Interviewer: What surface of the target does this binder cover?

Designer: A patch where helices, strands and loops meet on a Vibrio protein, the fumarylacetoacetase-like C-terminal domain-containing protein. The helices offer mostly charged side chains, while the strands display a tryptophan and an isoleucine among polar neighbours. All structures and binding changes here are computed, not measured.

Interviewer: The target sequence is MTILPNSQSKLVCVALNDKRHRQEWNDKFQQLPYKALPTEPVLYFKPRNTWNKDNSLIPVEKANASLVVGTSLALLIGKRCQRVNRDNALSYISGVSVVHDISSPEESYYRPDILGKGIDKSAAMNGNWQPASILASSASAIPSAPAPSSTIVSTKINGKWRGDISTDHFETDILELIERISFIMTLEPGDIIAPCFHGERIAIRAGDKIESSINGQHHLTSRLGEYAQ

The starting minibinder, 81 residues long, is MEKYLKEFEKRGNNRALYIDLRKFLNKKLSDRNEELYKIVVRVSIKFNNPKDLVKYLFKNTTPKQKKTLEEVLDEYIKEKQ

Here is the predicted structure of the unmutated complex.
């Protein structure tokens, strides 16, 4: 029986894990010599007040008029995960979904902005968890496992493509992420990891419809409301 | 193929042009050819210039995908002068 996210669950998000974005930043760093890319993944949380559902309306305040969205896979932890070696990490994933992380724009990914990440109802996920087998190609480090193609998450806004991420593009792969995170904190059944957002977050505004698919199959819809009067 | 390689060489064949081309292809192909779109996404980390991407795509696509690729490349060259 799969333990679903509950009132004790946490959502651990990973920034700066998209190789394409890191390459684009390296070009930029040649012009900004004081900054260096972090050598390790940057973690942040989307607290429970931010959690939302598929097809939900996300309220927009005029004071928060400047918003962006990032899209990632969401990995459901199915059993207590503490100091887990990467070789065993896949067995701890019990489900796969997609998360839309709606936030204020960040000026520096090096220092996550808690206020910008805390907006009510701004972390939308589809509660219809897909089997972890959808990840088989990214987990084929085990020689005996079948190796299907990589998993691609694509995002459209108002029907037009705006971004994508593939498991092929992860700087730190899913197995290593679970290992590293589990050495920092215990992951409980029902906890969620968002391993990699496409690097350039997408500007959004009131009235936008955000739709994401996994390998071409629609999975998550979020709608921004109109400005509150 | 050879006209595209020549055109991208003329435009500098650099990393900035590669990123622009890659994003244009993703945007156009996402609604026109899902399998070609997936190929472009999967290999996007492997290249740093337009000529290498174009060579790879012409070598590793079906005739139908090549036709779509040519249509989108023609649009890119026309629209991104």
């Amino acid at each position: 029986m799969t333990i679903l996210p509950n009132s004790q669950s946490k959502l651990v998000c990973v920034a700066l894990n998209d190789k394409r974005h890191r390459q684009e930043w390296n070009d930029k760093f040649q012009q900004l010599p004081y900054k260096a890319l972090p050598t390790e993944p940057v973690l942040y949380f989307k607290p429970r007040n931010t959690w939302n559902k598929d097809n939900s309306l996300i309220p927009v305040e005029k004071a928060n008029a400047s918003l962006v969205v990032g899209t990632s896979l969401a990995l459901l932890i199915g059993k207590r995960c503490q100091r887990v070696n990467r070789d065993n990490a896949l067995s701890y994933i019990s489900g796969v979904s997609v998360v839309h992380d709606i936030s204020s724009p960040e000026e520096s990914y090096y220092r996550p902005d808690i206020l910008g990440k805390g907006i009510d109802k701004s972390a939308a996920m589809n509660g219809n968890w897909q089997p972890a087998s959808i990840l088989a190609s990214s987990a084929s480090a085990i020689p005996s496992a079948p190796a299907p193609s990589s998993t691609i998450v694509s995002t459209k806004i108002n029907g037009k493509w705006r971004g994508d991420i593939s498991t092929d593009h992860f700087e730190t792969d899913i197995l290593e992420l679970i290992e590293r995170i589990s050495f920092i904190m215990t992951l409980e059944p029902g906890d969620i990891i968002a391993p990699c957002f496409h690097g350039e977050r997408i500007a959004i505004r009131a009235g936008d419809k955000i739709e994401s698919s996994i390998n071409g199959q629609h999975h998550l819809t979020s709608r921004l409301g109109e400005y509150a009067q | 193929m050879e006209k595209y390689l020549k055109e991208f060489e003329k435009r500098g064949n650099n990393r900035a042009l590669y990123i622009d081309l890659r994003k244009f292809l993703n945007k156009k192909l996402s609604d026109r050819n899902e399998e070609l779109y997936k190929i472009v996404v999967r290999v996007s980390i492997k290249f740093n210039n337009p000529k290498d991407l174009v060579k790879y795509l012409f070598k590793n696509t079906t005739p139908k995908q090549k036709k779509t690729l040519e249509e989108v490349l023609d649009e890119y060259i026309k629209e991104k002068q």

How do they fit together?

Designer: On binder helix 2, R15, I19 and R22 face the target helix around R20, E24 and D27. Further along, binder N26, K27 and S30 lie against target W161, and binder D31 pairs with target K156. From helix 3, binder Y37 hydrogen-bonds to target S154, W161 and D164, while binder K38, V41 and R42 gather around target I152.

Interviewer: What happens with the binder swaps S30->V and Y37->H?

Designer: That candidate ranks far lower than the start and has no reliable placement. Binder S30 and Y37 both rested on target W161. Histidine is shorter than tyrosine and may miss its hydrogen-bond partners, while branched valine suits helices poorly. Either could be responsible.

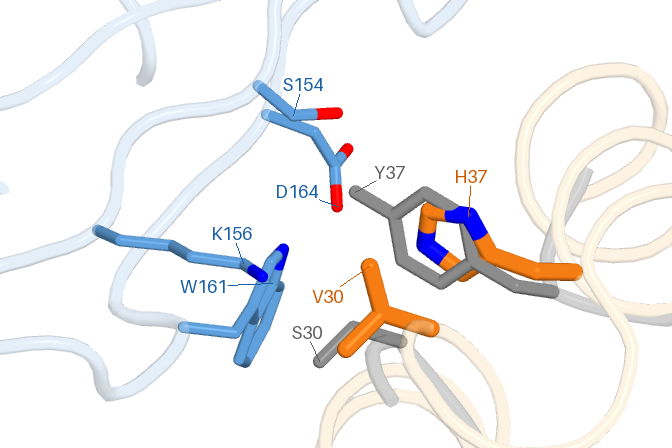
Binder Y37->H and S30->V near target S154, W161 and D164, with old side chains gray, new ones orange and target residues blue. Each close-up shows one of several predicted models, with close polar atoms joined by dashes; the description keeps to bonds found in a majority of the models.

Interviewer: And S30->D, E34->K and K38->L?

Designer: They are predicted to be tolerated, ranking about level, so the starting design stays. Binder D30 adds a salt bridge to target K156, binder K34 settles against target G216, and binder L38 keeps lysine's packing on target I152 and N215. Elsewhere, binder S44 gains a hydrogen bond to target R20, while binder R42 loses its bond to the target S150 backbone. New contacts need not add up to a gain.

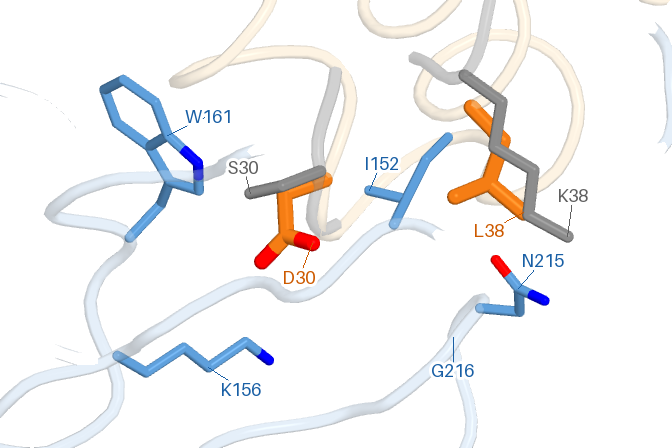
Binder K38->L and S30->D with target I152, K156, W161 and N215.

Interviewer: What about N60->Y, in helix 4?

Designer: It is predicted to be advantageous and gives the best design so far. The asparagine made no lasting contact, whereas tyrosine reaches P146 in a target loop. Aromatic rings sit well against proline, so the swap probably extends the interface at its edge.

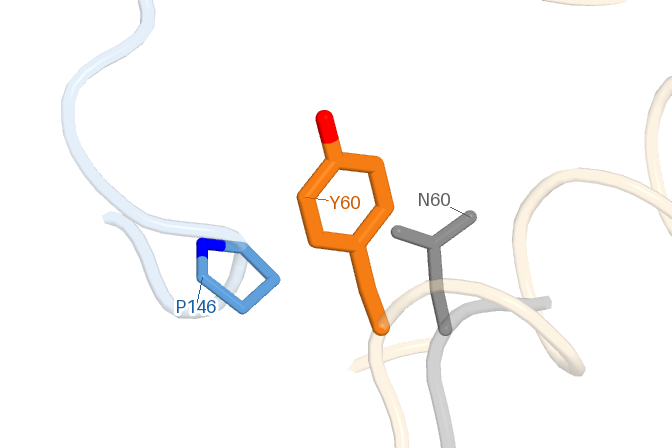
Binder N60->Y beside target P146.

Interviewer: On that background, how do R15->K and Y37->M fare?

Designer: They bring a large predicted loss, with no trustworthy bound arrangement. Lysine retains the charge that binder R15 used to pair with target D27, though with less reach. Methionine cannot reproduce tyrosine's hydrogen bonds to target S154, W161 and D164, making it the likelier cause, although the pair leaves that unproven.

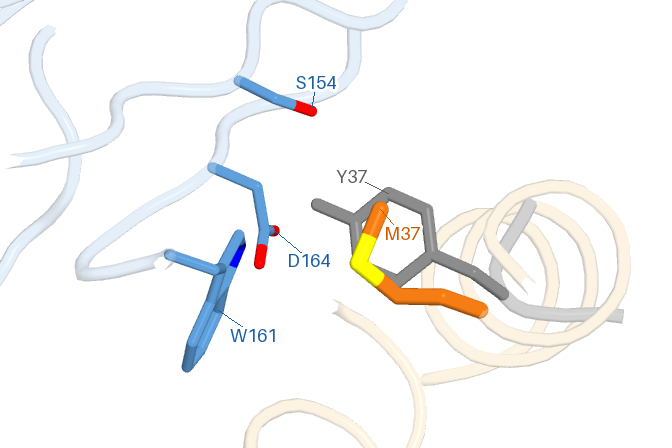
Binder Y37->M with target S154, W161 and D164.

Interviewer: What does E34->D do in helix 3?

Designer: It is predicted to be severely damaging, and the binder's position becomes uncertain. Binder E34 only grazes target N215 and G216, so the contacts don't explain this. Aspartate favors helices less than glutamate or the lysine tolerated earlier, so it might unsettle helix 3.

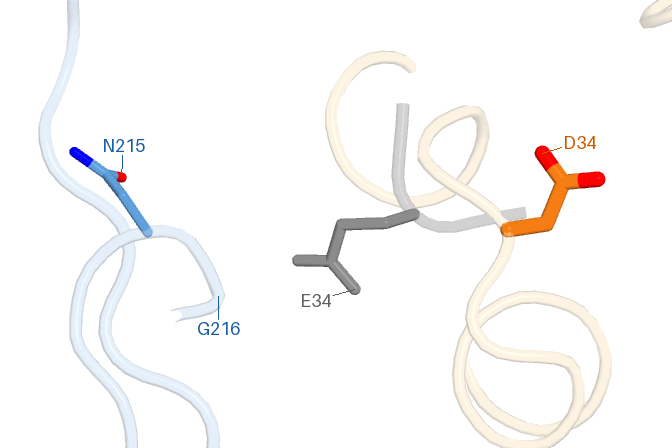
Binder E34->D, overlaid on the earlier design's pose, near target N215 and G216.

Interviewer: Suppose K23->H comes with R42->G?

Designer: The candidate ranks far lower, without a convincing docked position. Binder K23 hardly met the target, but R42 lay against target P148 and I152 and hydrogen-bonded to target S150. Glycine removes that whole side chain and loosens helices, which plausibly matters more than the histidine.

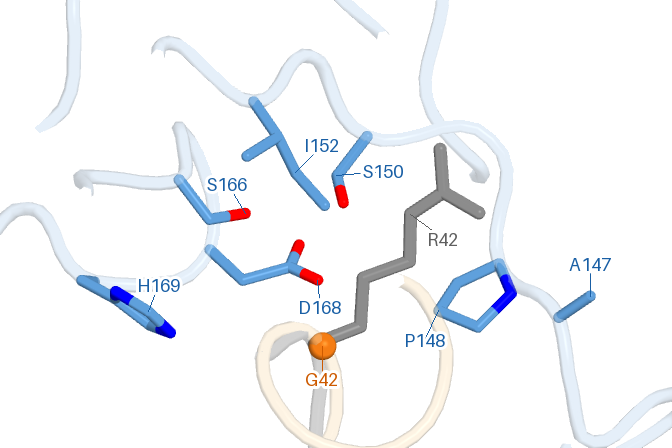
Binder R42->G, overlaid on the earlier design's pose, near target P148, S150 and I152.

Interviewer: How about N26->A, K38->F and T61->S?

Designer: Together they are predicted to stabilize the complex, and all are carried forward. Binder A26 still touches target W161 but gives up asparagine's hydrogen bond to target D164. Binder F38 keeps the packing on target I152 and N215, losing lysine's bond to the latter's backbone, and binder R42 loses its bond to the target S150 backbone. Binder position 61 has no stable contact either way. Better nonpolar burial and alanine's preference for helices may outweigh the lost bonds, but no single swap can take credit.

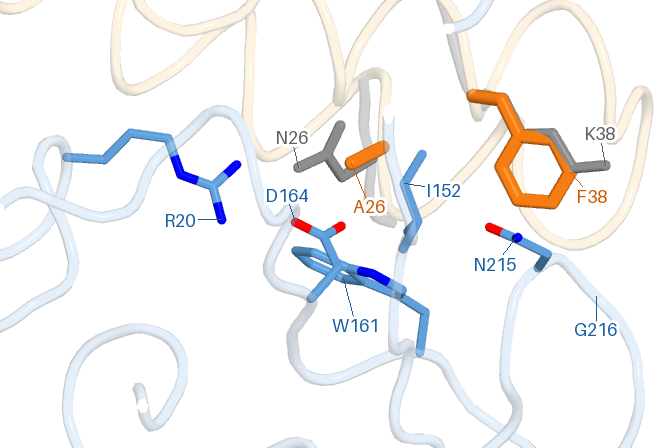
Binder K38->F and N26->A with target I152, W161, D164 and N215.

Interviewer: What follows from D31->Q and R42->L?

Designer: A large predicted loss, leaving no dependable model of the complex. Neutral glutamine cannot keep the salt bridge to target K156, and leucine, though it could pack on target I152, cannot replace arginine's hydrogen bond to target S150. Either change may contribute.

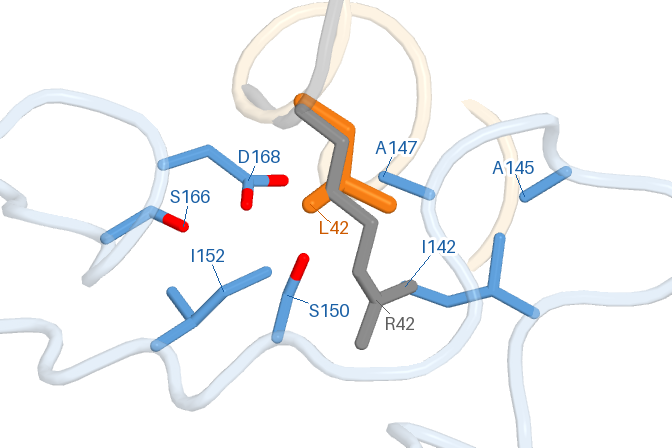
Binder R42->L near target A147, S150 and I152.

Interviewer: And from K27->E with K46->Y?

Designer: This candidate ranks higher and becomes the best design so far. Binder E27 leans on target W161 as the lysine did, and binder loop position 46 has no persistent contact before or after. Binder K23 trades a salt bridge with target E24 for packing on target W161. Less positive charge might suit a surface bearing target K156 and K160, but the contacts offer no clear explanation.

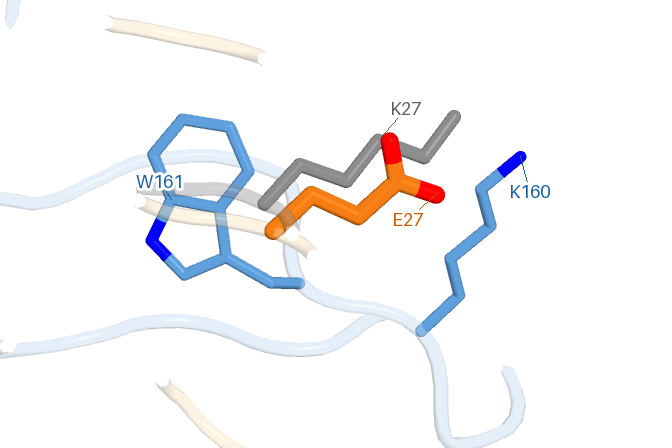
Binder K27->E beside target K160 and W161.

Interviewer: Where do E34->T and V41->N land?

Designer: They rank far lower, and the binder cannot be placed with confidence. Binder V41 nestled against target I152 and D164, with a backbone hydrogen bond to target H169. Polar asparagine probably suits that spot poorly. Yet binder position 34, which merely brushes target G216, has already been sensitive on its own, so threonine may share the blame.

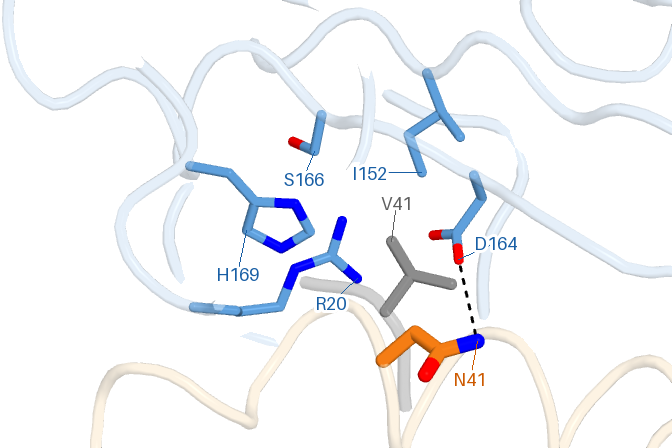
Binder V41->N among target I152, D164 and H169.

Interviewer: What is the prediction for S30->Y?

Designer: It is predicted to be neutral and is not kept. Tyrosine maintains serine's contact with target W161 and adds target S154. Meanwhile, binder K23 leaves that tryptophan and binder D31 loses its salt bridge to target K156, so the larger ring seems to cost about as much as it brings.

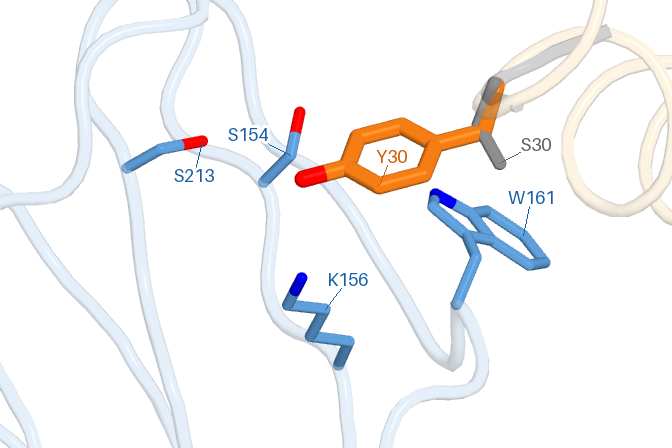
Binder S30->Y with target S154, K156 and W161.

Interviewer: And for I19->Y with R42->N?

Designer: They are predicted to destabilize the complex greatly, and no credible binding mode emerges. Binder I19 rested on target E24, where tyrosine may be too bulky. Asparagine can form hydrogen bonds but may fall short of target S150. Arginine's reach would explain the results with glycine and leucine too, though each came with another swap.

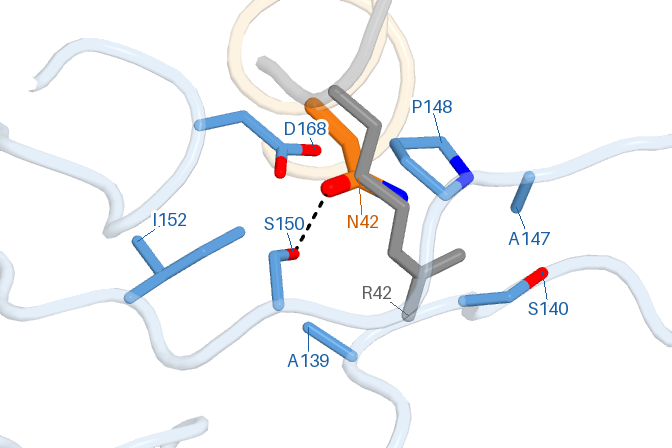
Binder R42->N near target P148, S150 and I152.

Interviewer: How does a candidate with K23->M, E34->Y and I39->L compare?

Designer: It ranks lower than the best design so far. Binder M23 preserves the contact with target W161, binder Y34 loses glutamate's faint touch on target G216, and binder position 39 stays out of the interface. Binder Y37 also stops packing against target S154, which could reflect a small shift in helix 3.

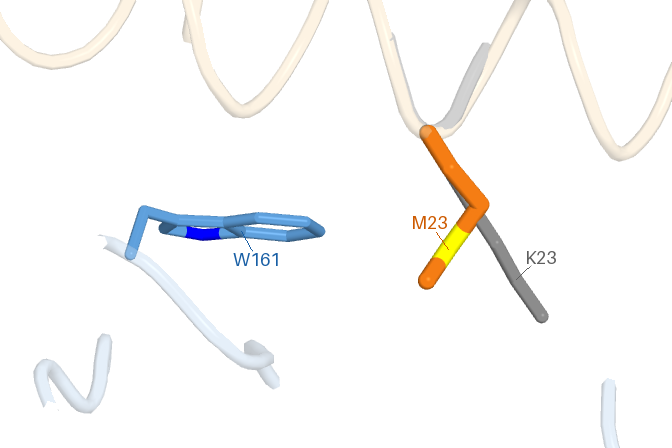
Binder K23->M beside target W161.

Interviewer: What about R22->K and D31->E, both in helix 2?

Designer: The pair is predicted to be damaging. Binder K22 replaces arginine's close approach to the like-charged target R20 with a salt bridge to target E24. However, binder E31 no longer pairs with target K156, and binder S44 loses its hydrogen bond to target H169. Those losses apparently dominate. Keeping a charge does not ensure that a salt bridge survives a change in length.

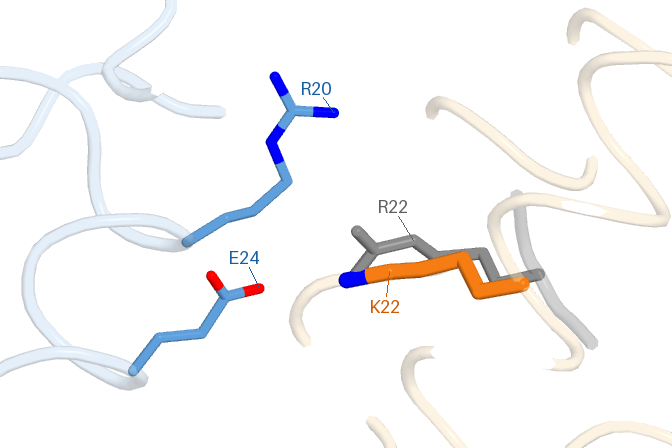
Binder R22->K with target R20 and E24.

Interviewer: What if Y37->F is combined with F38->Y?

Designer: The result is a large predicted loss. Binder F37 still lies against target S154 and W161, but without the hydroxyl its hydrogen bonds to them and to target D164 vanish. Binder Y38 keeps its packing and adds target G216, including a bond to that backbone, while binder K23 slips off target W161. With the histidine and methionine results, this suggests that the hydroxyl at binder position 37 matters, although no candidate changes it alone.

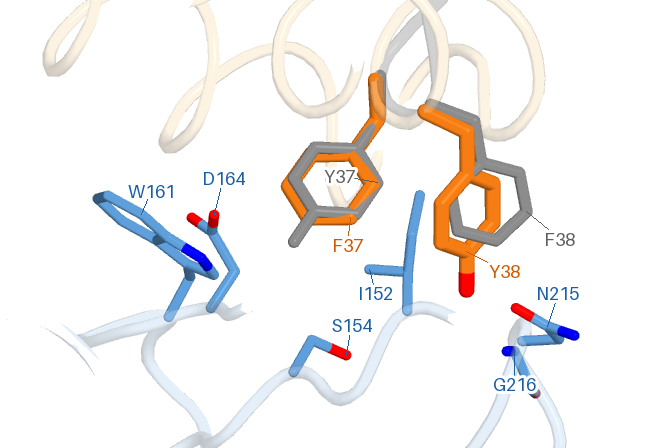
Binder F38->Y and Y37->F with target I152, S154, W161, D164 and G216.

Interviewer: How does V43->R fare in helix 3?

Designer: It ranks far lower, with no well-defined complex. Binder V43 had no regular target partner, so lost contacts don't account for it. A long, charged side chain might disturb the binder's own packing or crowd the nearby target loop.

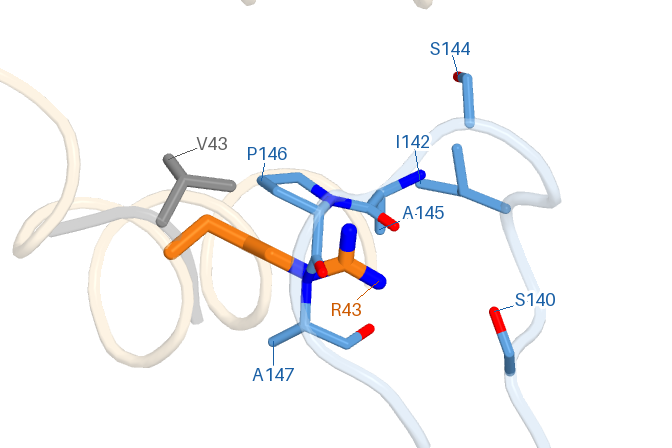
Binder V43->R, overlaid on the earlier design's pose, near target S144, A145 and P146.

Interviewer: Which design comes out best overall?

Designer: The one carrying N26->A, K27->E, K38->F, K46->Y, N60->Y and T61->S. It ranks far higher than the start, and its interface is predicted with confidence. Its sequence is MEKYLKEFEKRGNNRALYIDLRKFLAEKLSDRNEELYFIVVRVSIYFNNPKDLVKYLFKYSTPKQKKTLEEVLDEYIKEKQ

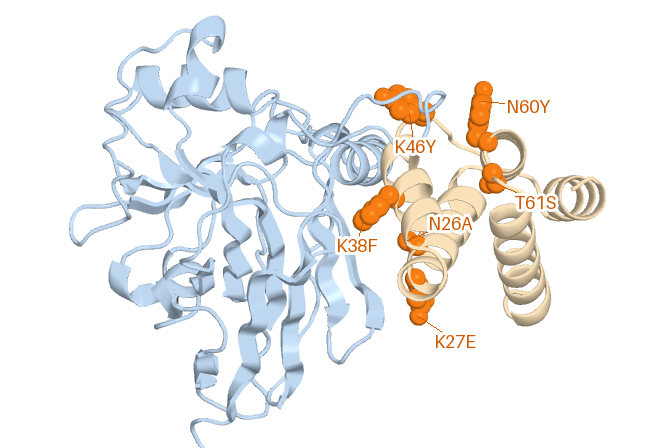
The final complex, with the target pale blue, the binder pale orange and side chains that differ from the start as orange spheres.

Interviewer: So what does this target want from a binder?

Designer: The predictions favor packing around target W161 and I152, held in place by polar groups of suitable reach. At binder position 37 that means tyrosine, bonding to target S154, W161 and D164. They also favor keeping binder R42 for target S150, binder D31 for target K156 and binder V41 against target I152, though this evidence comes from combined swaps.

Binder position 38 accepts nonpolar leucine or phenylalanine, and binder K23, A26, E27 and S30 line target W161. Tyrosine at binder position 60 is the only isolated predicted gain, meeting the target loop first at P146 and finally at S144. Binder R15 and S44 supply polar links to target D27 and H169.

The predictions argue against shortening binder R42, removing the Y37 hydroxyl, or making position 41 polar. They also disfavor aspartate at binder position 34 and arginine at 43, so even positions with little or no target contact need care.